Mutating a nanobody against RlpA

The target is the bacterial endolytic peptidoglycan transglycosylase RlpA.

Target sequence: MQHIQKGLLLSLCLLLAACSSRYDESHGGSWRGYSETGYASYYADRYHGKKTASGERYRNNLNSAAHMELPFGSMVRVTNLANGKSVVVKVNDRGAFKNGRIIDLSKSAFSTIGNIREGIIKVKIEVL

Starting nanobody (both chains are numbered sequentially): QVQLVESGGGLAKPGGSLRLSCVATGTIISSYSLGWYRQAPGKDRELVAEITTRGYTNYADSVKGRFTISRDDAKNAVYLQMSDLKSEDTAVYYCNIRKYRPGGGPGDYEEYWGQGTRVTVSS

Here is the predicted structure of the unmutated complex.
């Protein structure tokens, strides 16, 4: 690690770091290999047939997900950290998440790796 | 009342450039995800580009490398720089803003659309 003994001018570079995402012309390939740990929940049955943010319709029996930032169409391996079970989902929706939640799964995807009665499970997600 | 007003559409030749602008009034866009959609005659409206509240961008495959979305929260505006235009880019282009709600599901978001601006690319 280089020793950087700089005055107040180094603190001004914080503004440049905040602007880095504004110059990015492509996001599709930059997410490959991304991983994140947090909590997953699932959609209630009443959402079956409703239009997602991507324009696709949500189906209980298809393996799909909502994520805050990932491009629509991203394929994501979701692993339940308590039991090691995994499912691959397609991101086709957006959401706002709180309290450590990072992803909402379709009912089929959640049921593949956990028990619906748990409501929330701890997961690792990996973009394929 | 929230209004989105697009401008910058028009006629272009293949290989040309246009810059679309969308200015919002009646709300502050900093808490919204912003997008450009387009609809060609006889086709469904499709996502062209999206920029999230944190500035991450997503593009339709057909426009990657040619179009750039940007936001200027201080001017309450979103832009689409269109370069290397092709005839298949001909469509009405719509500005969109969305705010997602915690705990919500599909369709549970606040959303507004502009009136559209026509882009025609012809040889």
């Amino acid at each position: 690690m280089q020793h950087i003994q700089k005055g107040l001018l180094l603190s001004l570079c914080l503004l440049l770091a905040a602007c880095s995402s504004r110059y990015d012309e492509s996001h599709g390939g930059s997410w490959r290999g991304y991983s994140e740990t947090g909590y997953a929940s699932y959609y209630a049955d009443r959402y079956h047939g409703k239009k997602t943010a991507s324009g696709e319709r949500y189906r209980n029996n298809l393996n799909s997900a909502a994520h805050m930032e990932l491009p629509f169409g991203s394929m994501v391996r979701v692993t339940n950290l308590a039991n090691g079970k995994s499912v691959v989902v397609k991101v086709n929706d957006r959401g706002a998440f709180k309290n450590g939640r990072i992803i909402d799964l379709s009912k089929s995807a959640f049921s593949t790796i956990g028990n619906i009665r748990e409501g929330i499970i701890k997961v690792k997600i990996e973009v394929l | 009342q929230v209004q989105l007003v697009e401008s910058g559409g028009g006629l272009a030749k293949p290989g040309g450039s246009l810059r679309l602008s969308c200015v919002a009034t009646g709300t502050i866009i900093s808490s919204y995800s912003l997008g450009w959609y387009r609809q060609a005659p006889g086709k469904d409206r499709e996502l062209v580009a999206e920029i999230t509240t944190r500035g991450y961008t997503n593009y339709a495959d057909s426009v990657k490398g040619r179009f750039t979305i940007s936001r200027d929260d201080a001017k309450n505006a979103v832009y689409l720089q269109m370069s290397d235009l092709k005839s298949e880019d001909t469509a009405v282009y719509y500005c969109n803003i969305r705010k997602y709600r915690p705990g919500g599901g599909p369709g549970d978001y606040e959303e507004y659309w502009g009136q559209g601006t026509r882009v025609t690319v012809s040889s």

All structures here are computed models, and the binding outcomes are predictions drawn from them, not measurements.

1. Problem: In the binder's CDR3 loop, what follows from mutating Pro102 to Arg and Pro106 to Ile? Solution: The calculation strongly disfavors the pair, and the starting design stays. Pro102 originally rests against target Ala96 and Lys98, while Pro106 nestles among target Tyr43, Tyr47, Lys50, Thr52 and Tyr58. The candidate cannot be placed reliably, so its contacts are unknown. Losing the rigid prolines may alter the loop's shape, but neither mutation can be blamed alone.

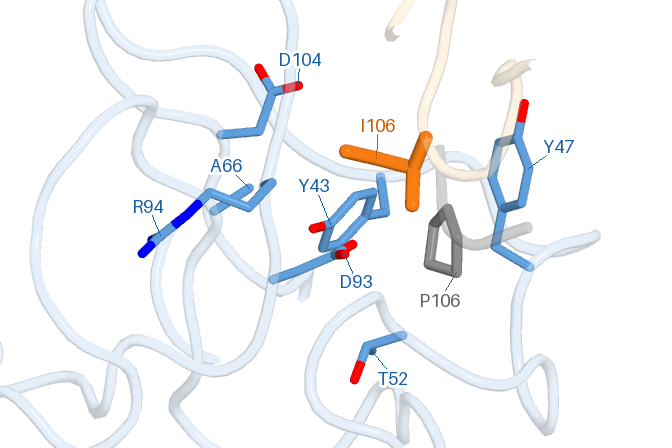
Pro106 to Ile, laid onto the earlier design's pose, with the old side chain gray, the new one orange and target residues, including Tyr43, Tyr47 and Thr52, blue. Each close-up shows one of several predicted models, with close polar atoms joined by dashes; the description keeps to bonds found in a majority of the models.

2. Problem: How does the binder fare with Arg54 to Lys in CDR2 and Gly107 to Thr in CDR3? Solution: Predicted affinity is far lower, and both mutations are dropped. Arg54 only grazes target Glu69, whereas Gly107 forms a backbone-to-backbone hydrogen bond with target Lys51. No trustworthy complex emerges for the candidate. Lysine preserves the charge, so a branched threonine restricting the backbone is a plausible cause, though the pair does not isolate it.

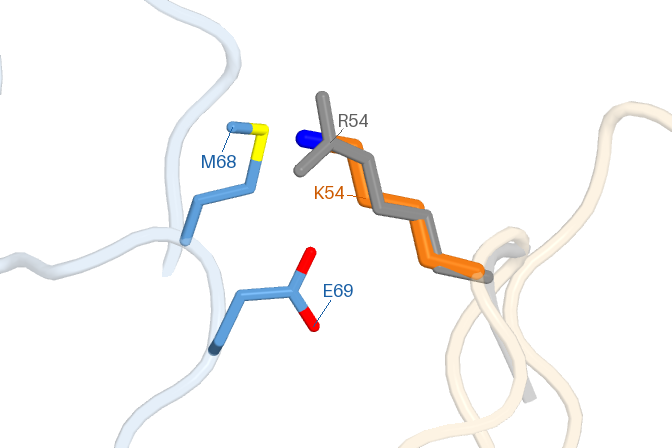
Arg54 to Lys beside target Met68 and Glu69.

3. Problem: What does the single CDR3 mutation Pro106 to Thr do? Solution: It underperforms the starting design in silico and is not kept. Proline's ring lies among target Tyr43, Tyr47 and Tyr58, while with threonine the binder's position becomes uncertain. This aromatic pocket probably suits a compact, nonpolar ring that also constrains the loop, something neither threonine nor isoleucine supplies.

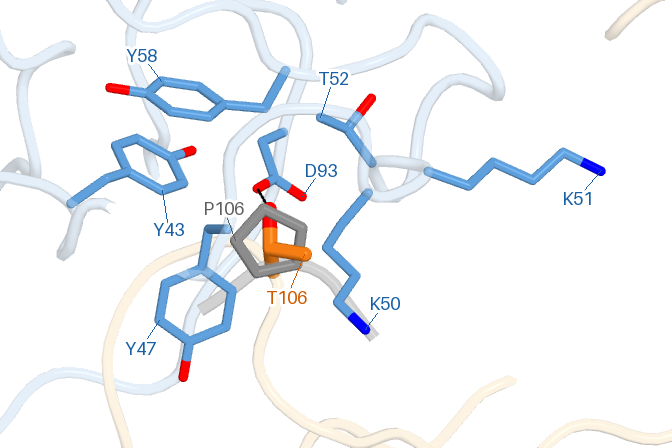
Pro106 to Thr among target residues including Tyr43, Tyr47 and Tyr58.

4. Problem: In CDR2, what is the effect of Tyr56 to Ser? Solution: The mutation is expected to help, and this candidate becomes the best design so far. Tyrosine lies against target His27, Trp31 and Glu69. Serine gives up His27 and Trp31 but stays against Glu69 and adds a hydrogen bond to it. A short hydroxyl side chain placed well beside the carboxylate seems to be worth more here than broad aromatic contact.

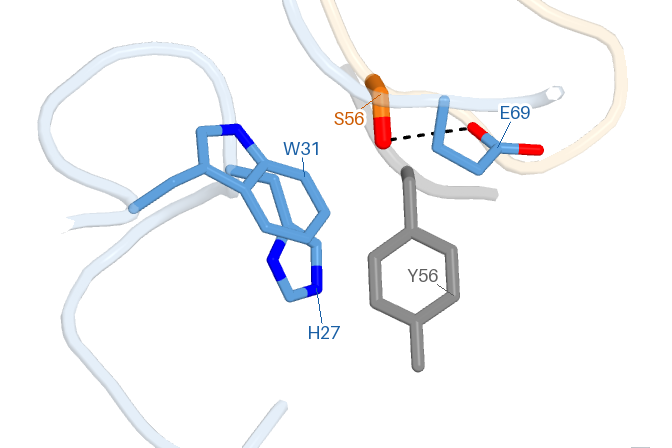
Tyr56 to Ser with target His27, Trp31 and Glu69.

5. Problem: At the same binder position, how does Ser56 to His compare? Solution: Predicted affinity is lower, so serine stays. Histidine retains both the contact and the hydrogen bond with target Glu69, and also reaches target Ser26 and Trp31. The contacts alone therefore do not explain the loss. Since tyrosine and histidine both trail serine, small size may be what matters.

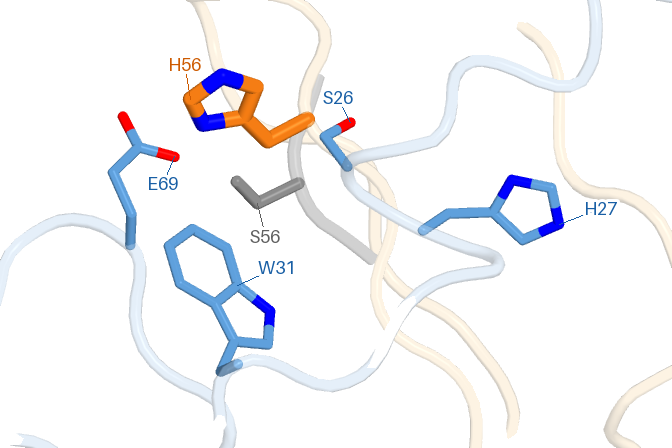
Ser56 to His with target Ser26, His27, Trp31 and Glu69.

6. Problem: What happens when CDR3 takes Tyr100 to Trp? Solution: This candidate is heavily disfavored by the calculation and is set aside. Tyr100 fits against target Ala53, Arg94 and Gly95, but the tryptophan version finds no dependable binding arrangement. Alanine and glycine let a ring come close to the target's backbone, and the larger indole may not fit that space.

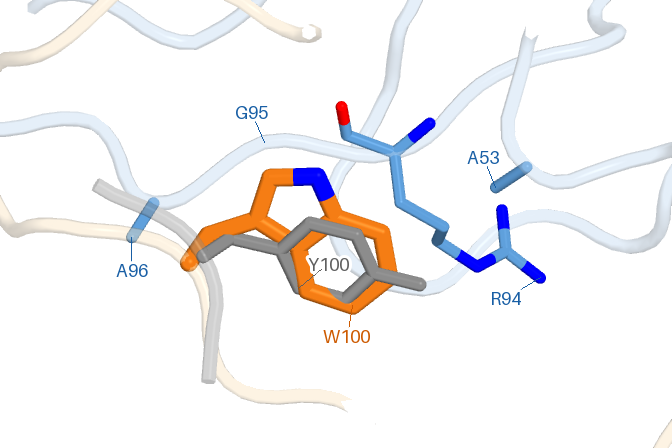
Tyr100 to Trp with target Ala53, Arg94, Gly95 and Ala96.

7. Problem: How does Arg98 to Met, also in CDR3, affect the design? Solution: It is expected to hurt greatly, and arginine is retained. Arg98 donates a hydrogen bond to the backbone of target Ala53. Methionine is also long and flexible, but its uncharged side chain cannot donate that bond, and the modeled complex becomes unreliable. Arginine's polar tip may help to position the loop.

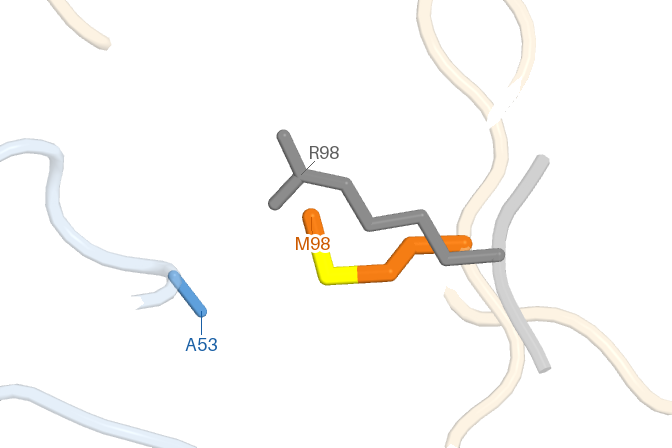
Arg98 to Met near target Ala53.

8. Problem: What comes of combining Ser56 to His in CDR2 with Gly103 to Ser in CDR3? Solution: The candidate underperforms the best design so far in silico, and neither mutation is kept. His56 touches target Glu69, this time without the hydrogen bond that serine makes. Gly103 brushes target Tyr47, Ala96 and Arg101, and Ser103 keeps only the faint contacts with Tyr47 and Arg101. Histidine alone is already disfavored, so the contribution of Ser103 is unclear.

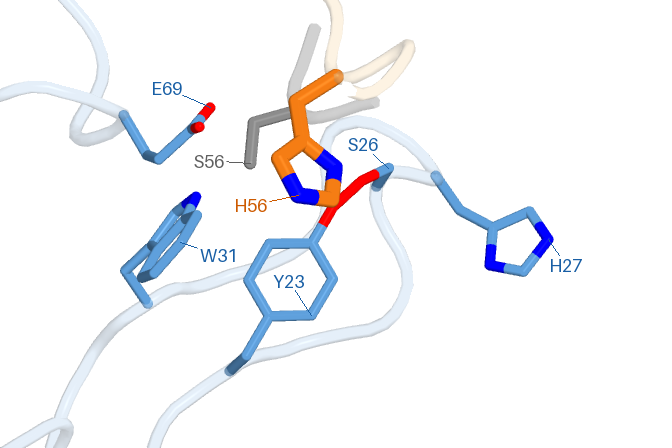
Ser56 to His with target residues including Ser26, Trp31 and Glu69.

9. Problem: What is the result of Ser33 to Asn in CDR1 together with Pro102 to Phe in CDR3? Solution: Predicted affinity is higher, and both join Ser56 in the best design so far. Ser33 has no lasting contact with the target, while Asn33 just reaches target Arg94. Phe102 keeps proline's contacts with target Ala96 and Lys98 and adds target Phe97. The larger nonpolar surface is an appealing explanation, but neither mutation is tested alone.

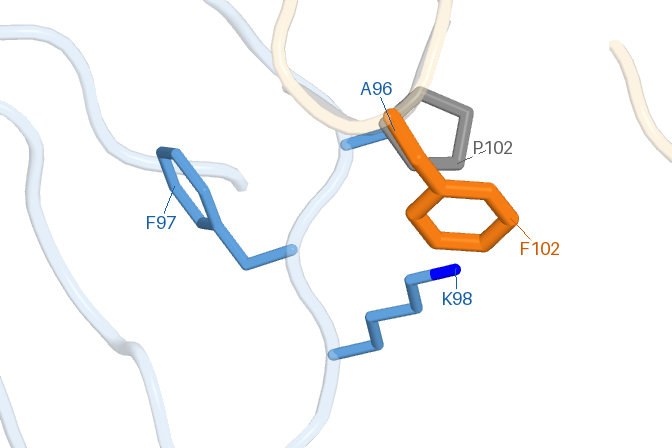
Pro102 to Phe with target Ala96, Phe97 and Lys98.

10. Problem: How does the binder respond to Arg54 to Ser in CDR2 plus Gly103 to Ser in CDR3? Solution: The calculation disfavors the pair by a wide margin, and it is discarded. In the best design so far, Arg54 leans on target Glu69, while Gly103 makes only glancing contacts. The candidate has no credible placement. Because Ser103 allows a defined complex in candidate 8, losing the positive charge near Glu69 is the likelier cause, although that remains an inference.

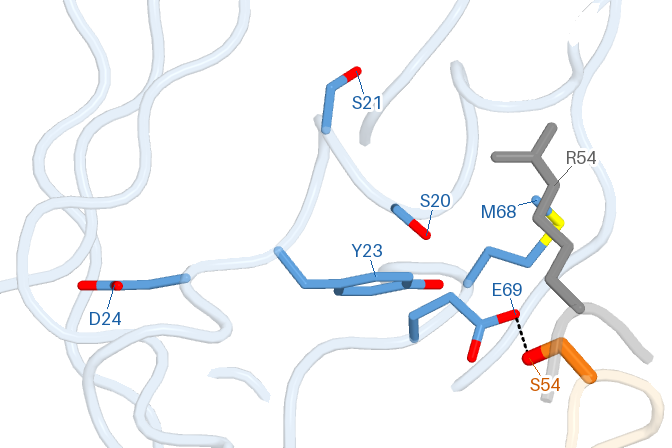
Arg54 to Ser with target residues including Asp24, Met68 and Glu69.

11. Problem: What does Gly103 to Leu in CDR3 do on its own? Solution: It is expected to hurt, so glycine remains. Leucine, like glycine, merely skims target Tyr47, Ala96 and Arg101, so the contacts offer no explanation. Perhaps the loop needs glycine's backbone freedom, or the added hydrophobic side chain finds nowhere to bury itself.

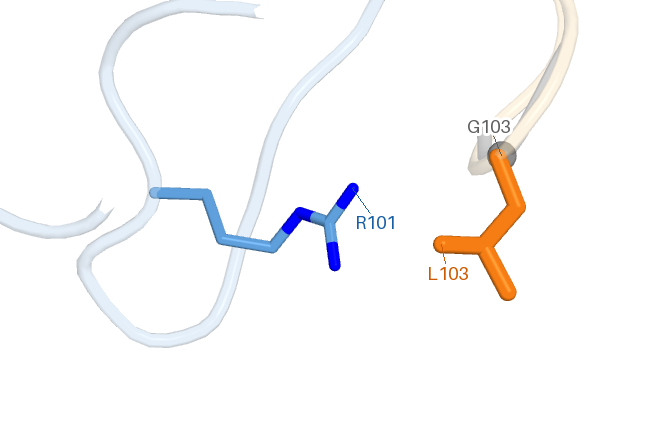
Gly103 to Leu near target Arg101.

12. Problem: How does Phe102 to Tyr in CDR3 change the prediction? Solution: Predicted affinity is about the same, and phenylalanine is carried forward. Either ring lies along target Ala96, Phe97 and Lys98. The added hydroxyl gains no hydrogen bond with the target, which suggests that the shared aromatic ring does the work.

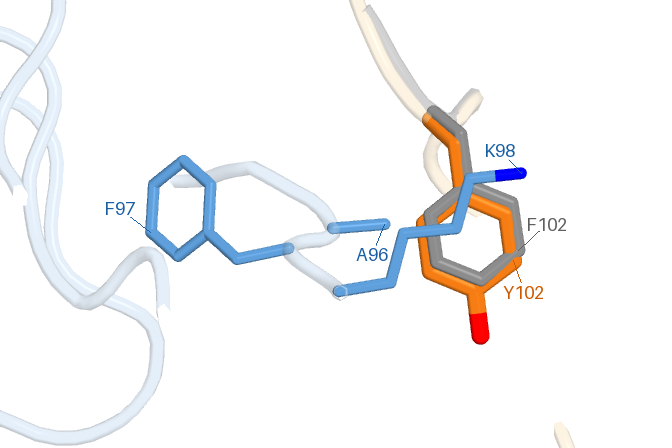
Phe102 to Tyr with target Ala96, Phe97 and Lys98.

13. Problem: What is the effect of Arg101 to Ser in the binder's CDR3? Solution: The calculation shows no real preference, and arginine stays. Both residues make only marginal contact with target Ala96. Although its neighbors Tyr100 and Phe102 engage the target, this position appears to need neither length nor positive charge.

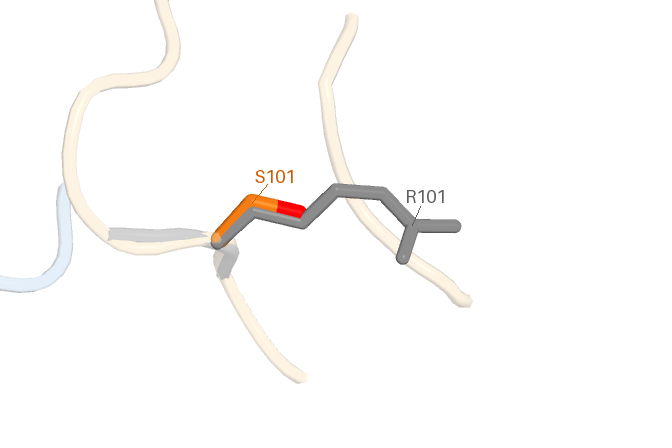
Binder Arg101 to Ser, with no target residue close enough to be drawn.

14. Problem: In the binder's CDR2, what follows from Asn58 to Tyr? Solution: The candidate outperforms the best design so far in silico and takes its place. Asparagine meets only target Pro71, whereas tyrosine covers both Pro71 and Phe72. Binder Glu50 also comes into contact with target Phe72. Proline and phenylalanine form a nonpolar patch, which probably suits an aromatic ring better than a small polar amide.

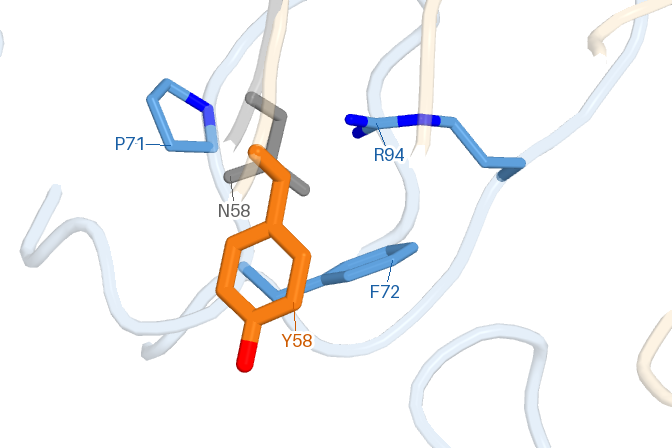
Asn58 to Tyr with target Pro71, Phe72 and Arg94.

15. Problem: How does the design fare with Tyr100 to Arg and Phe102 to Asp in CDR3? Solution: Predicted affinity is much lower, and both aromatic residues stay. Tyr100 lies against target Ala53 and Arg94 through Ala96. Arg100 still touches Gly95, forms salt bridges with target Asp93 and Asp104, and hydrogen-bonds to target Tyr43 and the Arg94 backbone. Asp102 forms a salt bridge with target Lys98 but loses Ala96 and Phe97. Elsewhere, binder Arg98 and Tyr109 gain hydrogen bonds to the target Ala53 backbone, while binder Asp108 loses its bond to target Tyr47. The new ion pairs may not repay the lost ring contacts and the cost of stripping water from charges, though the two mutations cannot be judged separately.

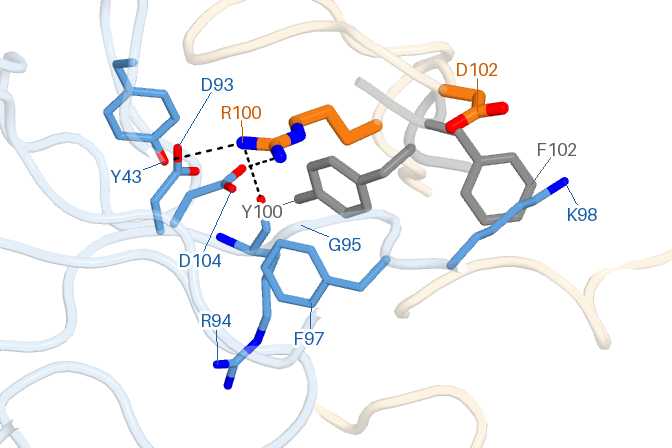
Tyr100 to Arg and Phe102 to Asp with target residues including Tyr43, Asp93, Lys98 and Asp104.

16. Problem: What does Arg101 to Leu do in the binder's CDR3? Solution: It performs about equally in silico, leaving the best design so far unchanged. Leucine, like arginine, hardly reaches target Ala96. Charged, small polar and hydrophobic residues all fare alike here, presumably because the side chain lies outside the main contact surface.

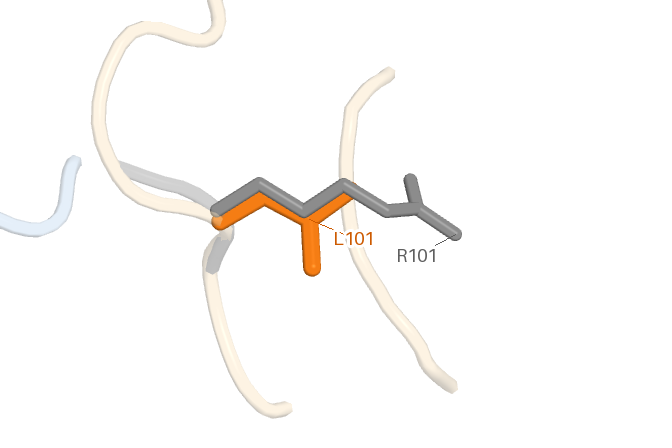
Binder Arg101 to Leu, with no target residue near enough to be shown.

The best design overall is candidate 14, which carries Ser33 to Asn, Tyr56 to Ser, Asn58 to Tyr and Pro102 to Phe. Its predicted affinity is far higher than that of the starting design, and its interface is modeled with confidence.

Final sequence: QVQLVESGGGLAKPGGSLRLSCVATGTIISSYNLGWYRQAPGKDRELVAEITTRGSTYYADSVKGRFTISRDDAKNAVYLQMSDLKSEDTAVYYCNIRKYRFGGGPGDYEEYWGQGTRVTVSS

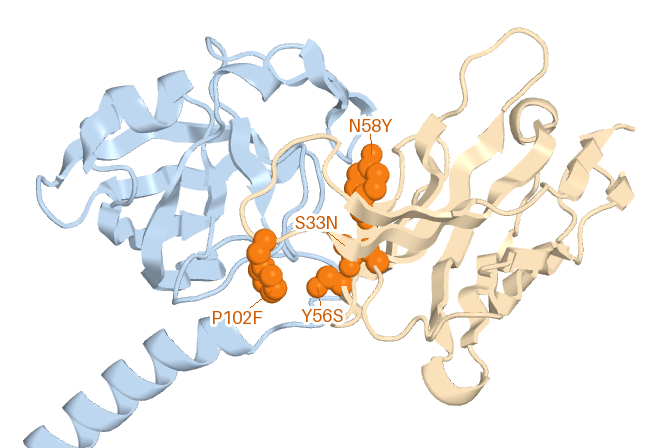
The whole final complex, with the target pale blue, the binder pale orange and the side chains that differ from the start as orange spheres.

Against this target, the predictions favor an interface carried by CDR2 and CDR3. In CDR2, they prefer a small hydrogen-bonding serine at 56 beside target Glu69, probably an arginine at 54, and a tyrosine at 58 over target Pro71 and Phe72. Binder Thr52 hydrogen-bonds to target Glu69, binder Glu50 forms a salt bridge with target Arg94, and framework Leu47 meets target Phe72, although none of these is tested by mutation.

In CDR3, the predictions favor tyrosine at 100 against target Ala53 and Arg94 through Ala96, phenylalanine or tyrosine at 102 (seen only together with Asn33) along target Ala96 through Lys98, and proline at 106 in the tyrosine-lined pocket. Nearby, binder Gly105 and Asp108 hydrogen-bond to target Tyr47. Arg98 is worth keeping, even though its bond to target Ala53 does not appear in every model, as are Gly103 and, less certainly, Gly107. Binder position 101 tolerates varied chemistry. The calculations argue against bulky rings at 56, tryptophan at 100, and exchanging the rings at 100 and 102 together for charges, even when new salt bridges form.